A surface that sets charged side chains beside aromatic and aliphatic ones poses a double problem for an antibody: it must cover the nonpolar groups while finding partners for any charges it shields from water. Such a site lies on the target here, an SH3 domain-containing protein from Actinocatenispora. Binding has not been measured, and every structure and outcome below is a computed prediction.

Target sequence: MLDTPSMSAVCGELPRAGETVLIGPSAGPHFAHSYWFRVSAVRPSGESGWVYLDGIDPLTDDSIERSLFVRIEGLVIRR

Starting antibody Fv: VH: QITLKESGPTLVKPTQTLTLTCTFSGFSLTTSGIEVSWIRQPPGKALEWLASIFGDDDKDYNPSLKSRLTVTKDTSKNQVVLTMTNMDPVDTATYYCARISYTAFAYWGQGTLVTVSS VL: DIQMTQSPSSLSTSVGDRVTITCRASQDIYTVLAWYQQKPGKAPKLLIYDASNLQSGVASRFSGSGSGTDFTFTISSLQPEDVATYFCQQSLGDPWTFGQGTKLEIK

Predicted structure:
Amino acid sequence: MLDTPSMSAVCGELPRAGETVLIGPSAGPHFAHSYWFRVSAVRPSGESGWVYLDGIDPLTDDSIERSLFVRIEGLVIRR
Amino acid sequence: QITLKESGPTLVKPTQTLTLTCTFSGFSLTTSGIEVSWIRQPPGKALEWLASIFGDDDKDYNPSLKSRLTVTKDTSKNQVVLTMTNMDPVDTATYYCARISYTAFAYWGQGTLVTVSS
Amino acid sequence: DIQMTQSPSSLSTSVGDRVTITCRASQDIYTVLAWYQQKPGKAPKLLIYDASNLQSGVASRFSGSGSGTDFTFTISSLQPEDVATYFCQQSLGDPWTFGQGTKLEIK
């Protein structure tokens, strides 16, 4: 059988701290552009199918943790 | 403005260890989400990703080369260092350092040609 | 490893022509694909990221489309300064891999 690169990228699963996820329109309607976001923590949101991802936004220089409200089904995890 | 520049030897003998330095400006490699990578290109051939290092000091290596590669950073000097052991003539390439923006390498150094020859 | 296959390997056409280059991934990479331009002796220049997003400062004649395994890069009207090698890259899975490139020339 061919390579199993799905071990390198996973869609629709809950990420873990230290993983990098693709944030973009599939992860929520309020995201205009896709970018890699490195997760420092995953927190429950109380909304089925949605979580908060904490991490430092790589597009800014402020080193301030951001909390992103994301749809689990729309997440792509980079391995 | 973000810039990166590679420096190091241009000629290396087979079996020697290559050490390349990427000196960058316009950002600090202390933020966990910032990622700097090493990529090489043999003459006339495709680019090959080698390694990445994050601001939190996490590292990723190309599995086919992992045993030969070490990437480190020196945040006080705004530098990333690549070490590659047991060089061979097939490793002759232009070596680039580059930085991700969004999902792709938006910023590249000018590259440095490393020739591996007796 | 995710293999990236480009077509054609070279292309010679006229100023003003529409240019189409394709890239196929050996497995689903969703939209995590970039297109680069490289001129001799220079570093690659990012043109398109995430399959279809134009990088800041890049001319609007360049565009990209596709998802999954099949991707297309288009130059709507070829200009003399577009003579270069173009290649795709997936950044979904380790190792990140690049296409072999398409050398574009003007007749």
């Amino acid at each position: 059988m061919l390579d199993t690169p799905s071990m390198s990228a996973v869609c629709g699963e809950l990420p873990r701290a230290g993983e990098t996820v693709l944030i973009g329109p599939s992860a929520g309607p309020h995201f205009a552009h896709s970018y890699w976001f490195r997760v420092s923590a995953v927190r429950p949101s109380g909304e089925s199918g949605w979580v908060y991802l904490d991490g430092i936004d790589p597009l800014t220089d402020d080193s301030i943790e951001r909390s992103l409200f994301v749809r689990i089904e729309g997440l792509v995890i980079r391995r | 403005q973000i810039t990166l520049k590679e420096s190091g030897p241009t000629l290396v003998k087979p079996t020697q260890t290559l050490t390349l330095t990427c000196t960058f400006s316009g950002f600090s490699l202390t933020t966990s989400g910032i990622e700097v990578s090493w990529i090489r290109q043999p003459p006339g051939k495709a680019l090959e990703w080698l390694a990445s290092i994050f601001g939190d000091d996490d590292k990723d290596y190309n599995p086919s080369l992992k045993s030969r590669l070490t990437v480190t950073k020196d945040t006080s000097k705004n530098q990333v260092v690549l070490t590659m052991t047991n060089m061979d003539p097939v490793d002759t390439a232009t070596y680039y350092c580059a930085r991700i923006s969004y999902t792709a390498f938006a910023y590249w150094g000018q590259g440095t040609l490393v020739t591996v020859s007796s | 490893d995710i293999q990236m296959t480009q077509s054609p390997s070279s292309l010679s056409t006229s100023v003003g022509d529409r240019v189409t280059i394709t890239c196929r991934a050996s497995q689903d990479i969703y939209t995590v694909l970039a297109w680069y331009q490289q001129k001799p002796g220079k570093a690659p220049k990012l043109l398109i990221y995430d399959a279809s997003n134009l990088q800041s400062g890049v001319a609007s004649r360049f565009s990209g489309s596709g998802s999954g395994t099949d991707f297309t890069f288009t130059i709507s009207s070829l200009q003399p300064e577009d003579v270069a090698t173009y290649f795709c890259q997936q950044s979904l899975g380790d190792p990140w891999t690049f296409g072999q490139g398409t050398k574009l020339e003007i007749k």

Numbering is sequential along each chain. Antibody residues are marked VH or VL, and unmarked residues belong to the target.

At the start, VH Asp56 and VH Asp58 form salt bridges with target Arg38, while VH Glu35 and VH Asp60 pair with Arg78. In CDR-H3, VH Tyr102 and VH Thr103 lie along the target segment from His33 to Trp36. CDR-L1 meets Leu22 and Val76. Each round alters the parent, meaning the best design so far.

## Round 1: VH F54W + Y102Q

The calculation strongly disfavors VH F54W + Y102Q. In the parent, VH Phe54 of CDR-H2 rests against Arg38, while VH Tyr102 contacts His33, Tyr35 and Leu59 and shares a backbone hydrogen bond with Trp36. The variant enlarges one ring and removes the other, but it cannot be placed reliably, so neither change can be singled out.

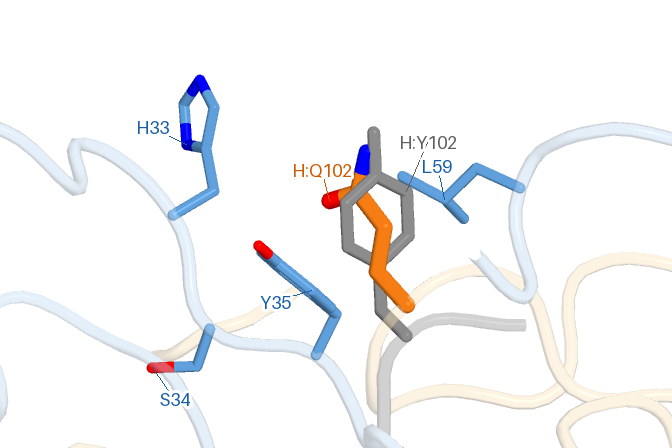
VH Y102Q is shown with the old side chain in gray, the new in orange, and target His33, Ser34, Tyr35 and Leu59 in blue. Here and below, any dashes link polar atoms that lie close in one sampled model; the text follows the consensus of the predictions, so the two can differ.

## Round 2: VH I34V + F54W

VH I34V + F54W underperforms badly in silico. Valine shortens VH Ile34, the CDR-H1 residue touching Pro58, while tryptophan adds bulk beside Arg38. No dependable complex emerges. Both variants so far contain VH F54W, but neither tests it alone.

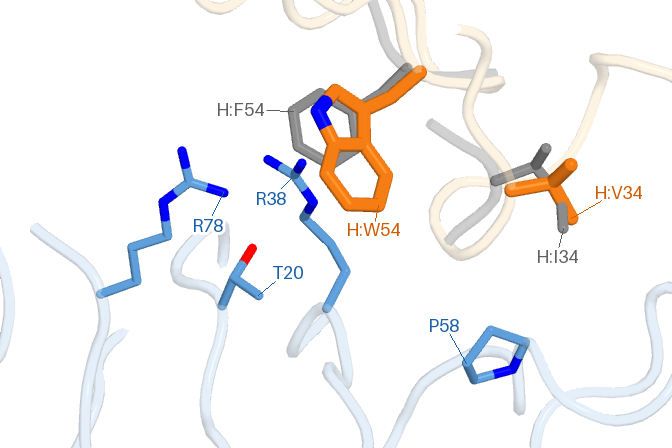
VH I34V + F54W appears with target Thr20, Arg38, Pro58 and Arg78.

## Round 3: VH S32W + Y102V

With VH S32W + Y102V, the design is heavily disfavored. VH Ser32 of CDR-H1 only grazes Arg38 and Ile56, but light contact need not mean room for tryptophan. Valine, meanwhile, has less reach than tyrosine toward His33, Tyr35 and Leu59. The binding geometry becomes uncertain, leaving crowding and lost packing as conjectures.

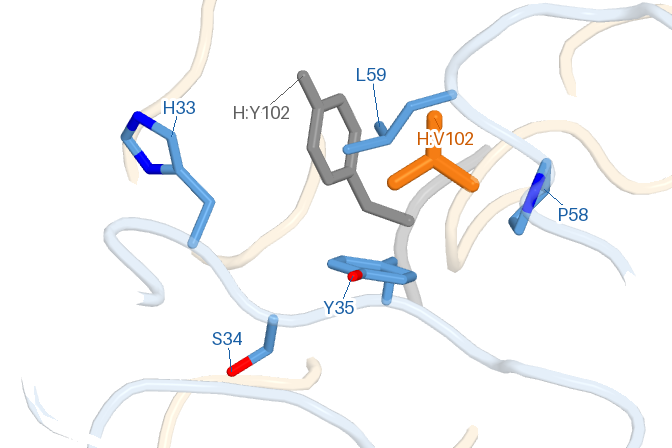
VH Y102V is drawn among target His33, Ser34, Tyr35, Pro58 and Leu59.

## Round 4: VH T31N + VL D94N

VH T31N + VL D94N outperforms the parent in silico and replaces it. In CDR-H1, VH Asn31 keeps threonine's contact with Ile56 but exchanges a hydrogen bond to Ser63 for bonds to the backbone of Asp57 and Thr60. Its amide reaches farther than a threonine hydroxyl, which may suit this loop. In CDR-L3, VL residue 94 loses its charge and stays peripheral, brushing Ser6, Met7 and Ser8 instead of Arg79. Either change could contribute.

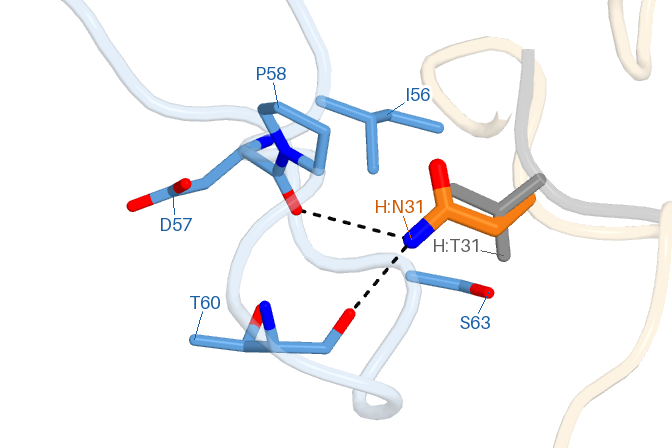
VH T31N is shown beside target Ile56, Asp57, Pro58, Thr60 and Ser63.

## Round 5: VH F54E + VL T31Q

The pair VH F54E + VL T31Q is disfavored, and the parent stays. Locally it looks attractive: VH Glu54 forms salt bridges with Arg38 and Arg78, and VL Gln31 turns a faint CDR-L1 contact with Ser34 into a hydrogen bond.

However, Arg38 loses its aromatic neighbor. Despite some gains elsewhere, VH Tyr102 leaves Tyr35, and hydrogen bonds to the backbone of Pro58 and Thr60 disappear. The new polar pairs may not repay these losses and the cost of shedding water.

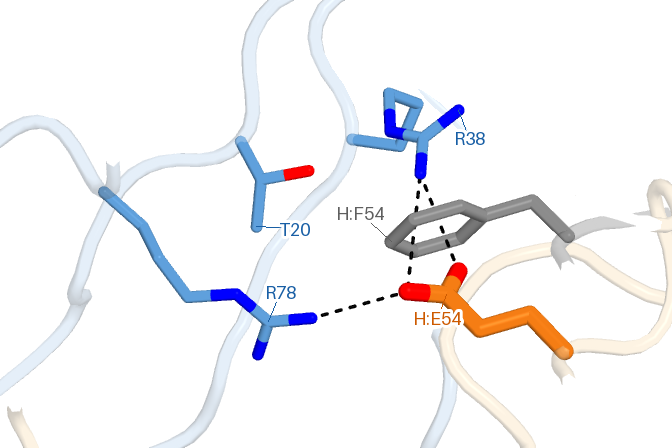
VH F54E appears with target Thr20, Arg38 and Arg78.

## Round 6: VH D58Y + Y102V

VH D58Y + Y102V falls far below the parent in silico. VH Asp58 of CDR-H2 both lies against Arg38 and balances its charge, which neutral tyrosine cannot do. The CDR-H3 ring is removed as well. Either loss might matter, but there is no trustworthy complex to inspect.

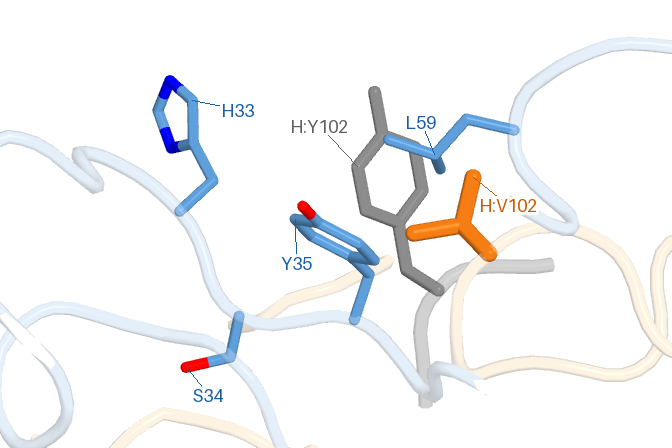
Target His33, Ser34, Tyr35 and Leu59 are drawn around VH Y102V.

## Round 7: VH S32F + T103F

The calculation weighs heavily against VH S32F + T103F and finds no convincing placement. Both changes put a large ring where a small hydroxyl-bearing side chain sits. VH Thr103 already fits against Ser34, Tyr35 and Trp36, so crowding there is plausible, as it is for VH Phe32 near Arg38 and Ile56.

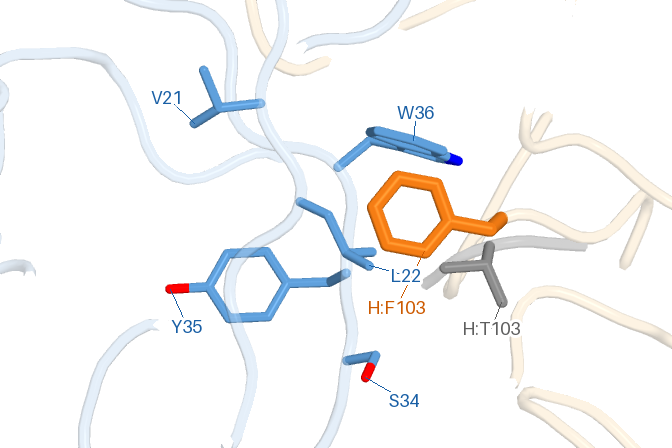
VH T103F is overlaid on the parent's pose, with target Val21, Leu22, Ser34, Tyr35 and Trp36.

## Round 8: VH N31R + F54W

Combining VH N31R + F54W gives a design that greatly underperforms in silico. Long, charged arginine replaces the compact amide bonded to the backbone of Asp57 and Thr60, and the ring beside Arg38 grows. The antibody's position is left unresolved, so no new contacts explain the result.

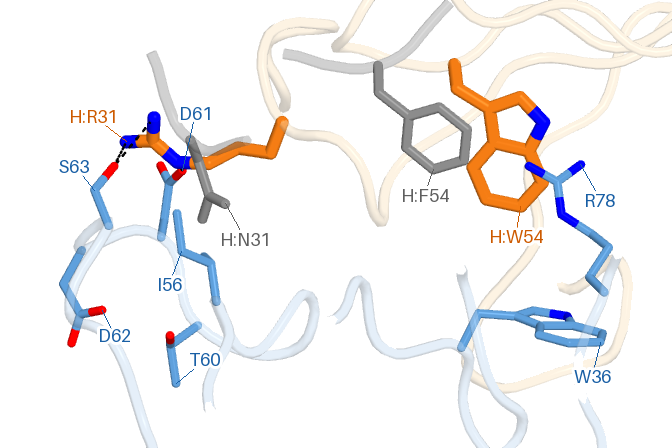
VH N31R + F54W is shown with target Trp36, Ile56, Thr60 through Ser63, and Arg78.

## Round 9: VH S32T + E35A

VH S32T + E35A is strongly disfavored. Threonine adds just a methyl group near Ile56, whereas alanine deletes the CDR-H1 carboxylate that pairs with Arg78. The missing salt bridge is the likelier cause on chemical grounds, although the changes are not separated and the modelled complex is unreliable.

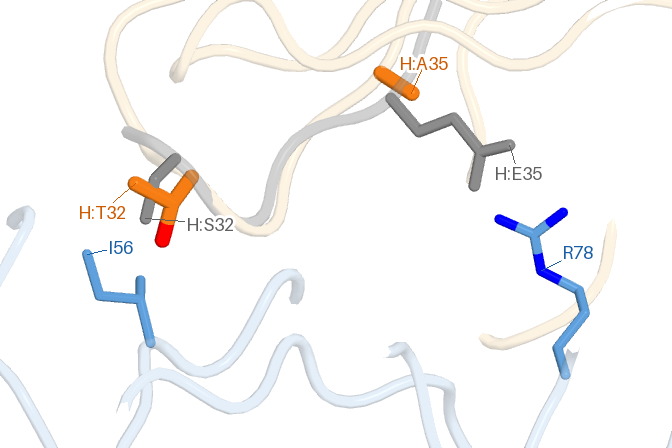
VH S32T + E35A appears beside target Ile56 and Arg78.

## Round 10: VL Y30F + V32P

VL Y30F + V32P outperforms the parent in silico by a wide margin, and both CDR-L1 changes are carried forward. Where VL Tyr30 rests on Val76, phenylalanine also reaches Val10, Leu22 and Ser26. Without a hydroxyl to satisfy, the ring can probably settle into this mostly nonpolar patch. VL Pro32 keeps valine's contact with Trp36, gives up Leu22, and may stiffen the loop.

Elsewhere, backbone-mediated hydrogen bonds to Trp36 and Arg38 appear, while those to Pro58 and Thr60 go, as does the bridge from VH Asp60 to Arg78. The gain belongs to the pair.

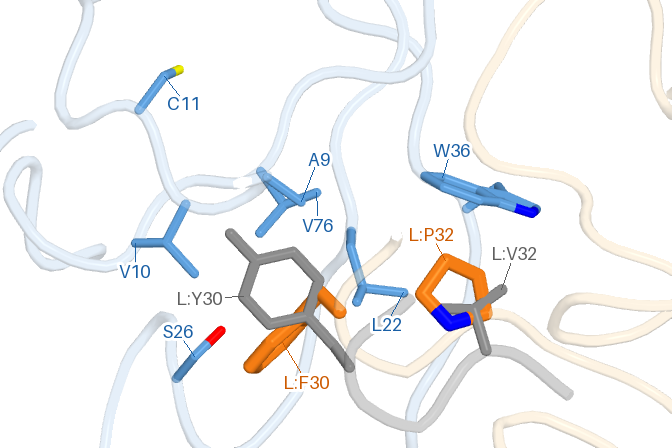
VL Y30F + V32P is drawn with target Ala9, Val10, Cys11, Leu22, Ser26, Trp36 and Val76.

## Round 11: VL Y49L + D50M

The calculation disfavors VL Y49L + D50M. In CDR-L2, methionine touches Leu22 and Ser34 but forfeits the hydrogen bond from VL Asp50 to Ser34. At framework position VL 49, leucine loses tyrosine's glancing contact with His33 and Ser34. The target serine may be better served by a polar partner than by added nonpolar cover.

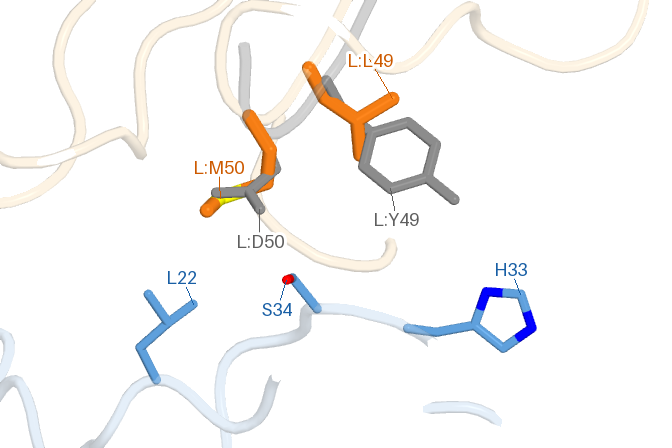
VL Y49L + D50M is shown near target Leu22, His33 and Ser34.

## Round 12: VH N31Y + R99L

VH N31Y + R99L comes out about level with the parent in silico and is not kept. VH Tyr31 leans on Asp61, replacing asparagine's contacts with Ile56 and the Asp57 backbone. VH Arg99 of CDR-H3 only skims Pro58 in this parent, so little may be lost when leucine makes no lasting contact. Offsetting effects are also possible.

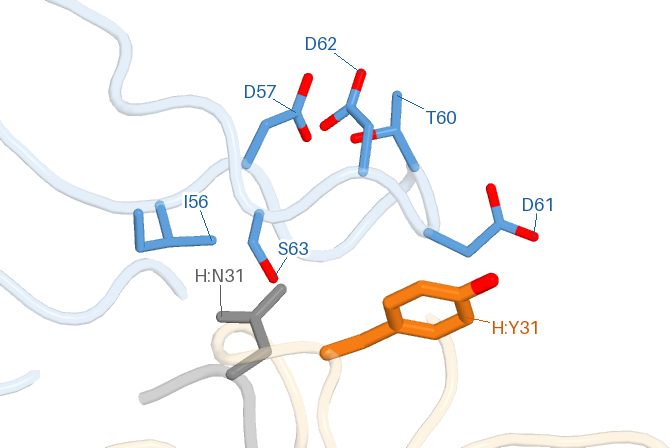
VH N31Y appears with target Ile56, Asp57 and Thr60 through Ser63.

## Round 13: VH I34V + Y102I

The variant VH I34V + Y102I underperforms sharply in silico. It trims the side chain against Pro58 and replaces the ring at His33, Tyr35 and Leu59, leaving no credible complex. Isoleucine, like valine, branches close to the backbone, which might be awkward where VH residue 102 bonds to Trp36. Neither has been tried there alone.

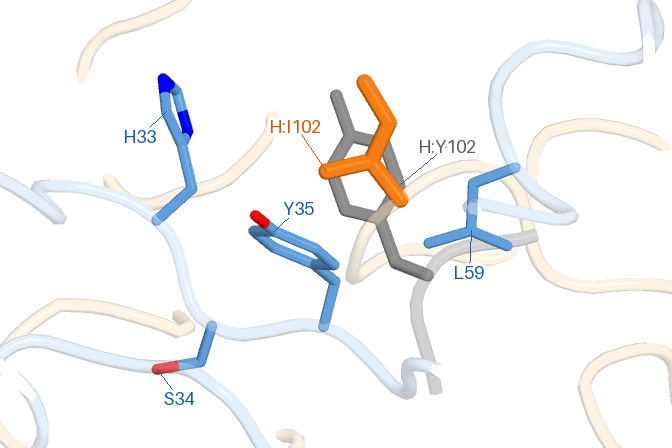
VH Y102I is drawn against target His33, Ser34, Tyr35 and Leu59.

## Round 14: VH F54W + Y102Q

On the current parent, VH F54W + Y102Q is neither favored nor disfavored, and the parent is retained. VH Trp54 spans Arg38 and Arg78. VH Gln102 loses tyrosine's packing but preserves the backbone bond to Trp36 and adds a hydrogen bond to the Ser34 backbone.

The same pair is strongly disfavored in round 1. The changes adopted since may anchor the antibody well enough to accommodate it, which shows why an outcome must be read against its parent.

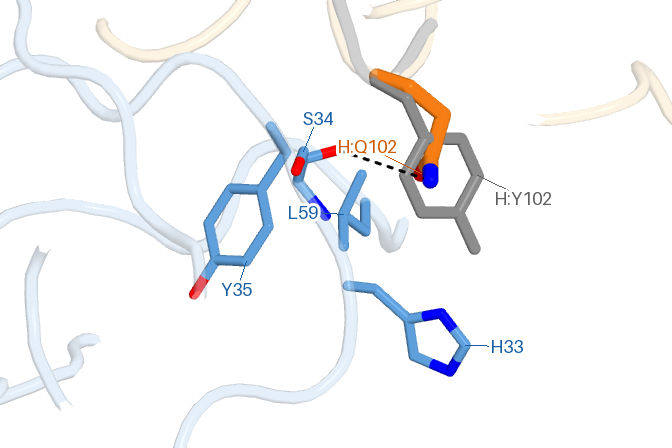
VH Y102Q is shown with target His33, Ser34, Tyr35 and Leu59.

## Round 15: VH D56E + F105L

The calculation favors VH D56E + F105L, which becomes the parent. The contacts offer no direct explanation: the longer acid in CDR-H2 loses its salt bridge with Arg38, and VH residue 105 in CDR-H3 has no stable target contact before or after.

An indirect adjustment of the loops is possible. VH Arg99 gains a salt bridge with Asp61, VH Asn31 moves from Ile56 and Asp57 to the Thr60 backbone, and VH Ser32 releases Arg38.

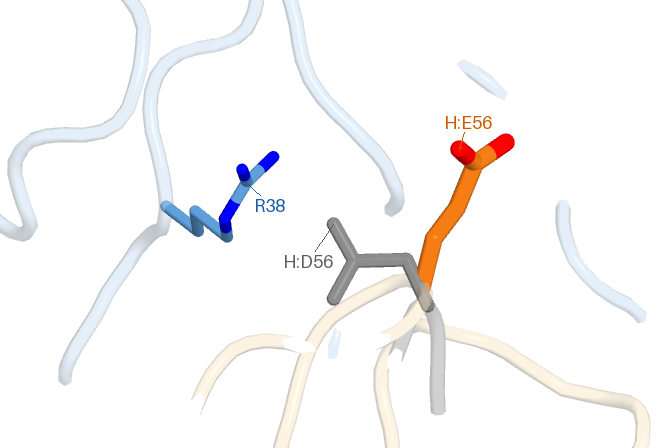
VH D56E appears with target Arg38.

## Round 16: VH Y102F + VL Y49L

VH Y102F + VL Y49L trails far behind the parent in silico, with no well-defined binding mode. Phenylalanine keeps the CDR-H3 ring but lacks its hydroxyl, while leucine removes the framework ring near His33 and Ser34. A polar group may matter at VH 102, since tyrosine and glutamine both have one. Yet VL Y49L also features in the disfavored round 11 and could be responsible.

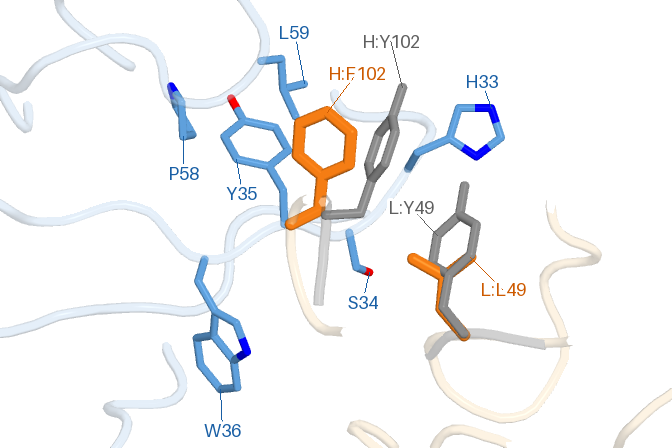
VH Y102F + VL Y49L is overlaid on the parent's pose, with target His33 through Trp36, Pro58 and Leu59.

## Round 17: VH F27I + VL P32L

The calculation strongly disfavors VH F27I + VL P32L. Each new side chain gains contact: VH Ile27 in CDR-H1 presses on Asp61, which phenylalanine scarcely reaches, and VL Leu32 touches Leu22 as well as Trp36. But the antibody shifts, VL Phe30 loses Leu22 and Ser26, and VH Thr103 loses Tyr35. The larger leucine may compete with VL Phe30 for the same patch.

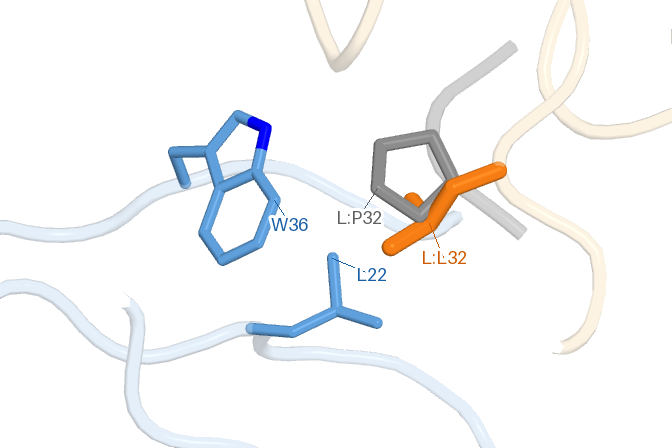
VL P32L is drawn beside target Leu22 and Trp36.

## Round 18: VL Y49E + L92R

VL Y49E + L92R underperforms severely in silico. Glutamate loses the framework's light touch on His33 and Ser34. In CDR-L3, the backbone hydrogen bond between VL Leu92 and Arg79 is gone, and arginine lies against Pro29 in a different binding arrangement. The added charges may be poorly suited to the original one.

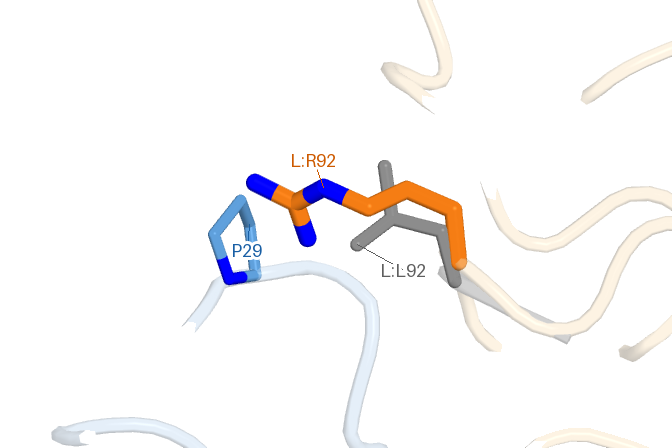
VL L92R is shown with target Pro29, the parent antibody being overlaid on the new pose.

## What the target asks of a binder

The best design comes from round 15 and far outperforms the start in silico, with a confidently predicted interface. It carries VH T31N + D56E + F105L and VL Y30F + V32P + D94N.

Its sequence is: VH: QITLKESGPTLVKPTQTLTLTCTFSGFSLTNSGIEVSWIRQPPGKALEWLASIFGEDDKDYNPSLKSRLTVTKDTSKNQVVLTMTNMDPVDTATYYCARISYTALAYWGQGTLVTVSS VL: DIQMTQSPSSLSTSVGDRVTITCRASQDIFTPLAWYQQKPGKAPKLLIYDASNLQSGVASRFSGSGSGTDFTFTISSLQPEDVATYFCQQSLGNPWTFGQGTKLEIK

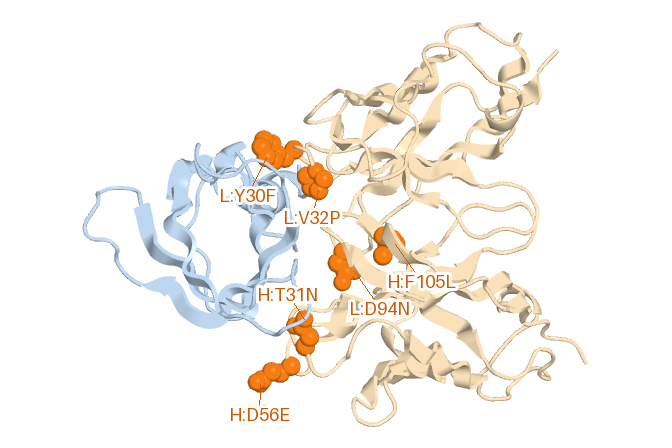
The whole final complex shows the target in pale blue, the antibody in pale orange, and side chains that differ from the start as orange spheres.

Because all changes come in pairs, preferences at single positions remain inferences. The predictions most clearly favor a nonpolar ring at VL 30, covering Val10, Leu22, Ser26 and Val76, together with compact proline at VL 32 against Trp36.

Along His33 to Trp36, they favor a backbone hydrogen bond from VH 102, with tyrosine there or, in a suitable background, glutamine. Small threonine at VH 103 and a hydrogen-bonding partner for Ser34 at VL 50 complete this region.

For the target arginines, they favor acids at VH 35 and VH 58 alongside aromatic rings at VH 54 and the untested VL 96. The salt bridges from VH 56 and VH 60 appear dispensable. The loop from Thr60 to Ser63 is served by VH Asn31 and VH Arg99, though an earlier parent tolerates their joint replacement.

The predictions disfavor combinations that put bulky rings at VH 32 or VH 103, valine or isoleucine at VH 102, leucine at VL 32 or VL 49, or charges at VL 49 and VL 92. Across the site, they favor new contacts only where the neighboring packing largely survives.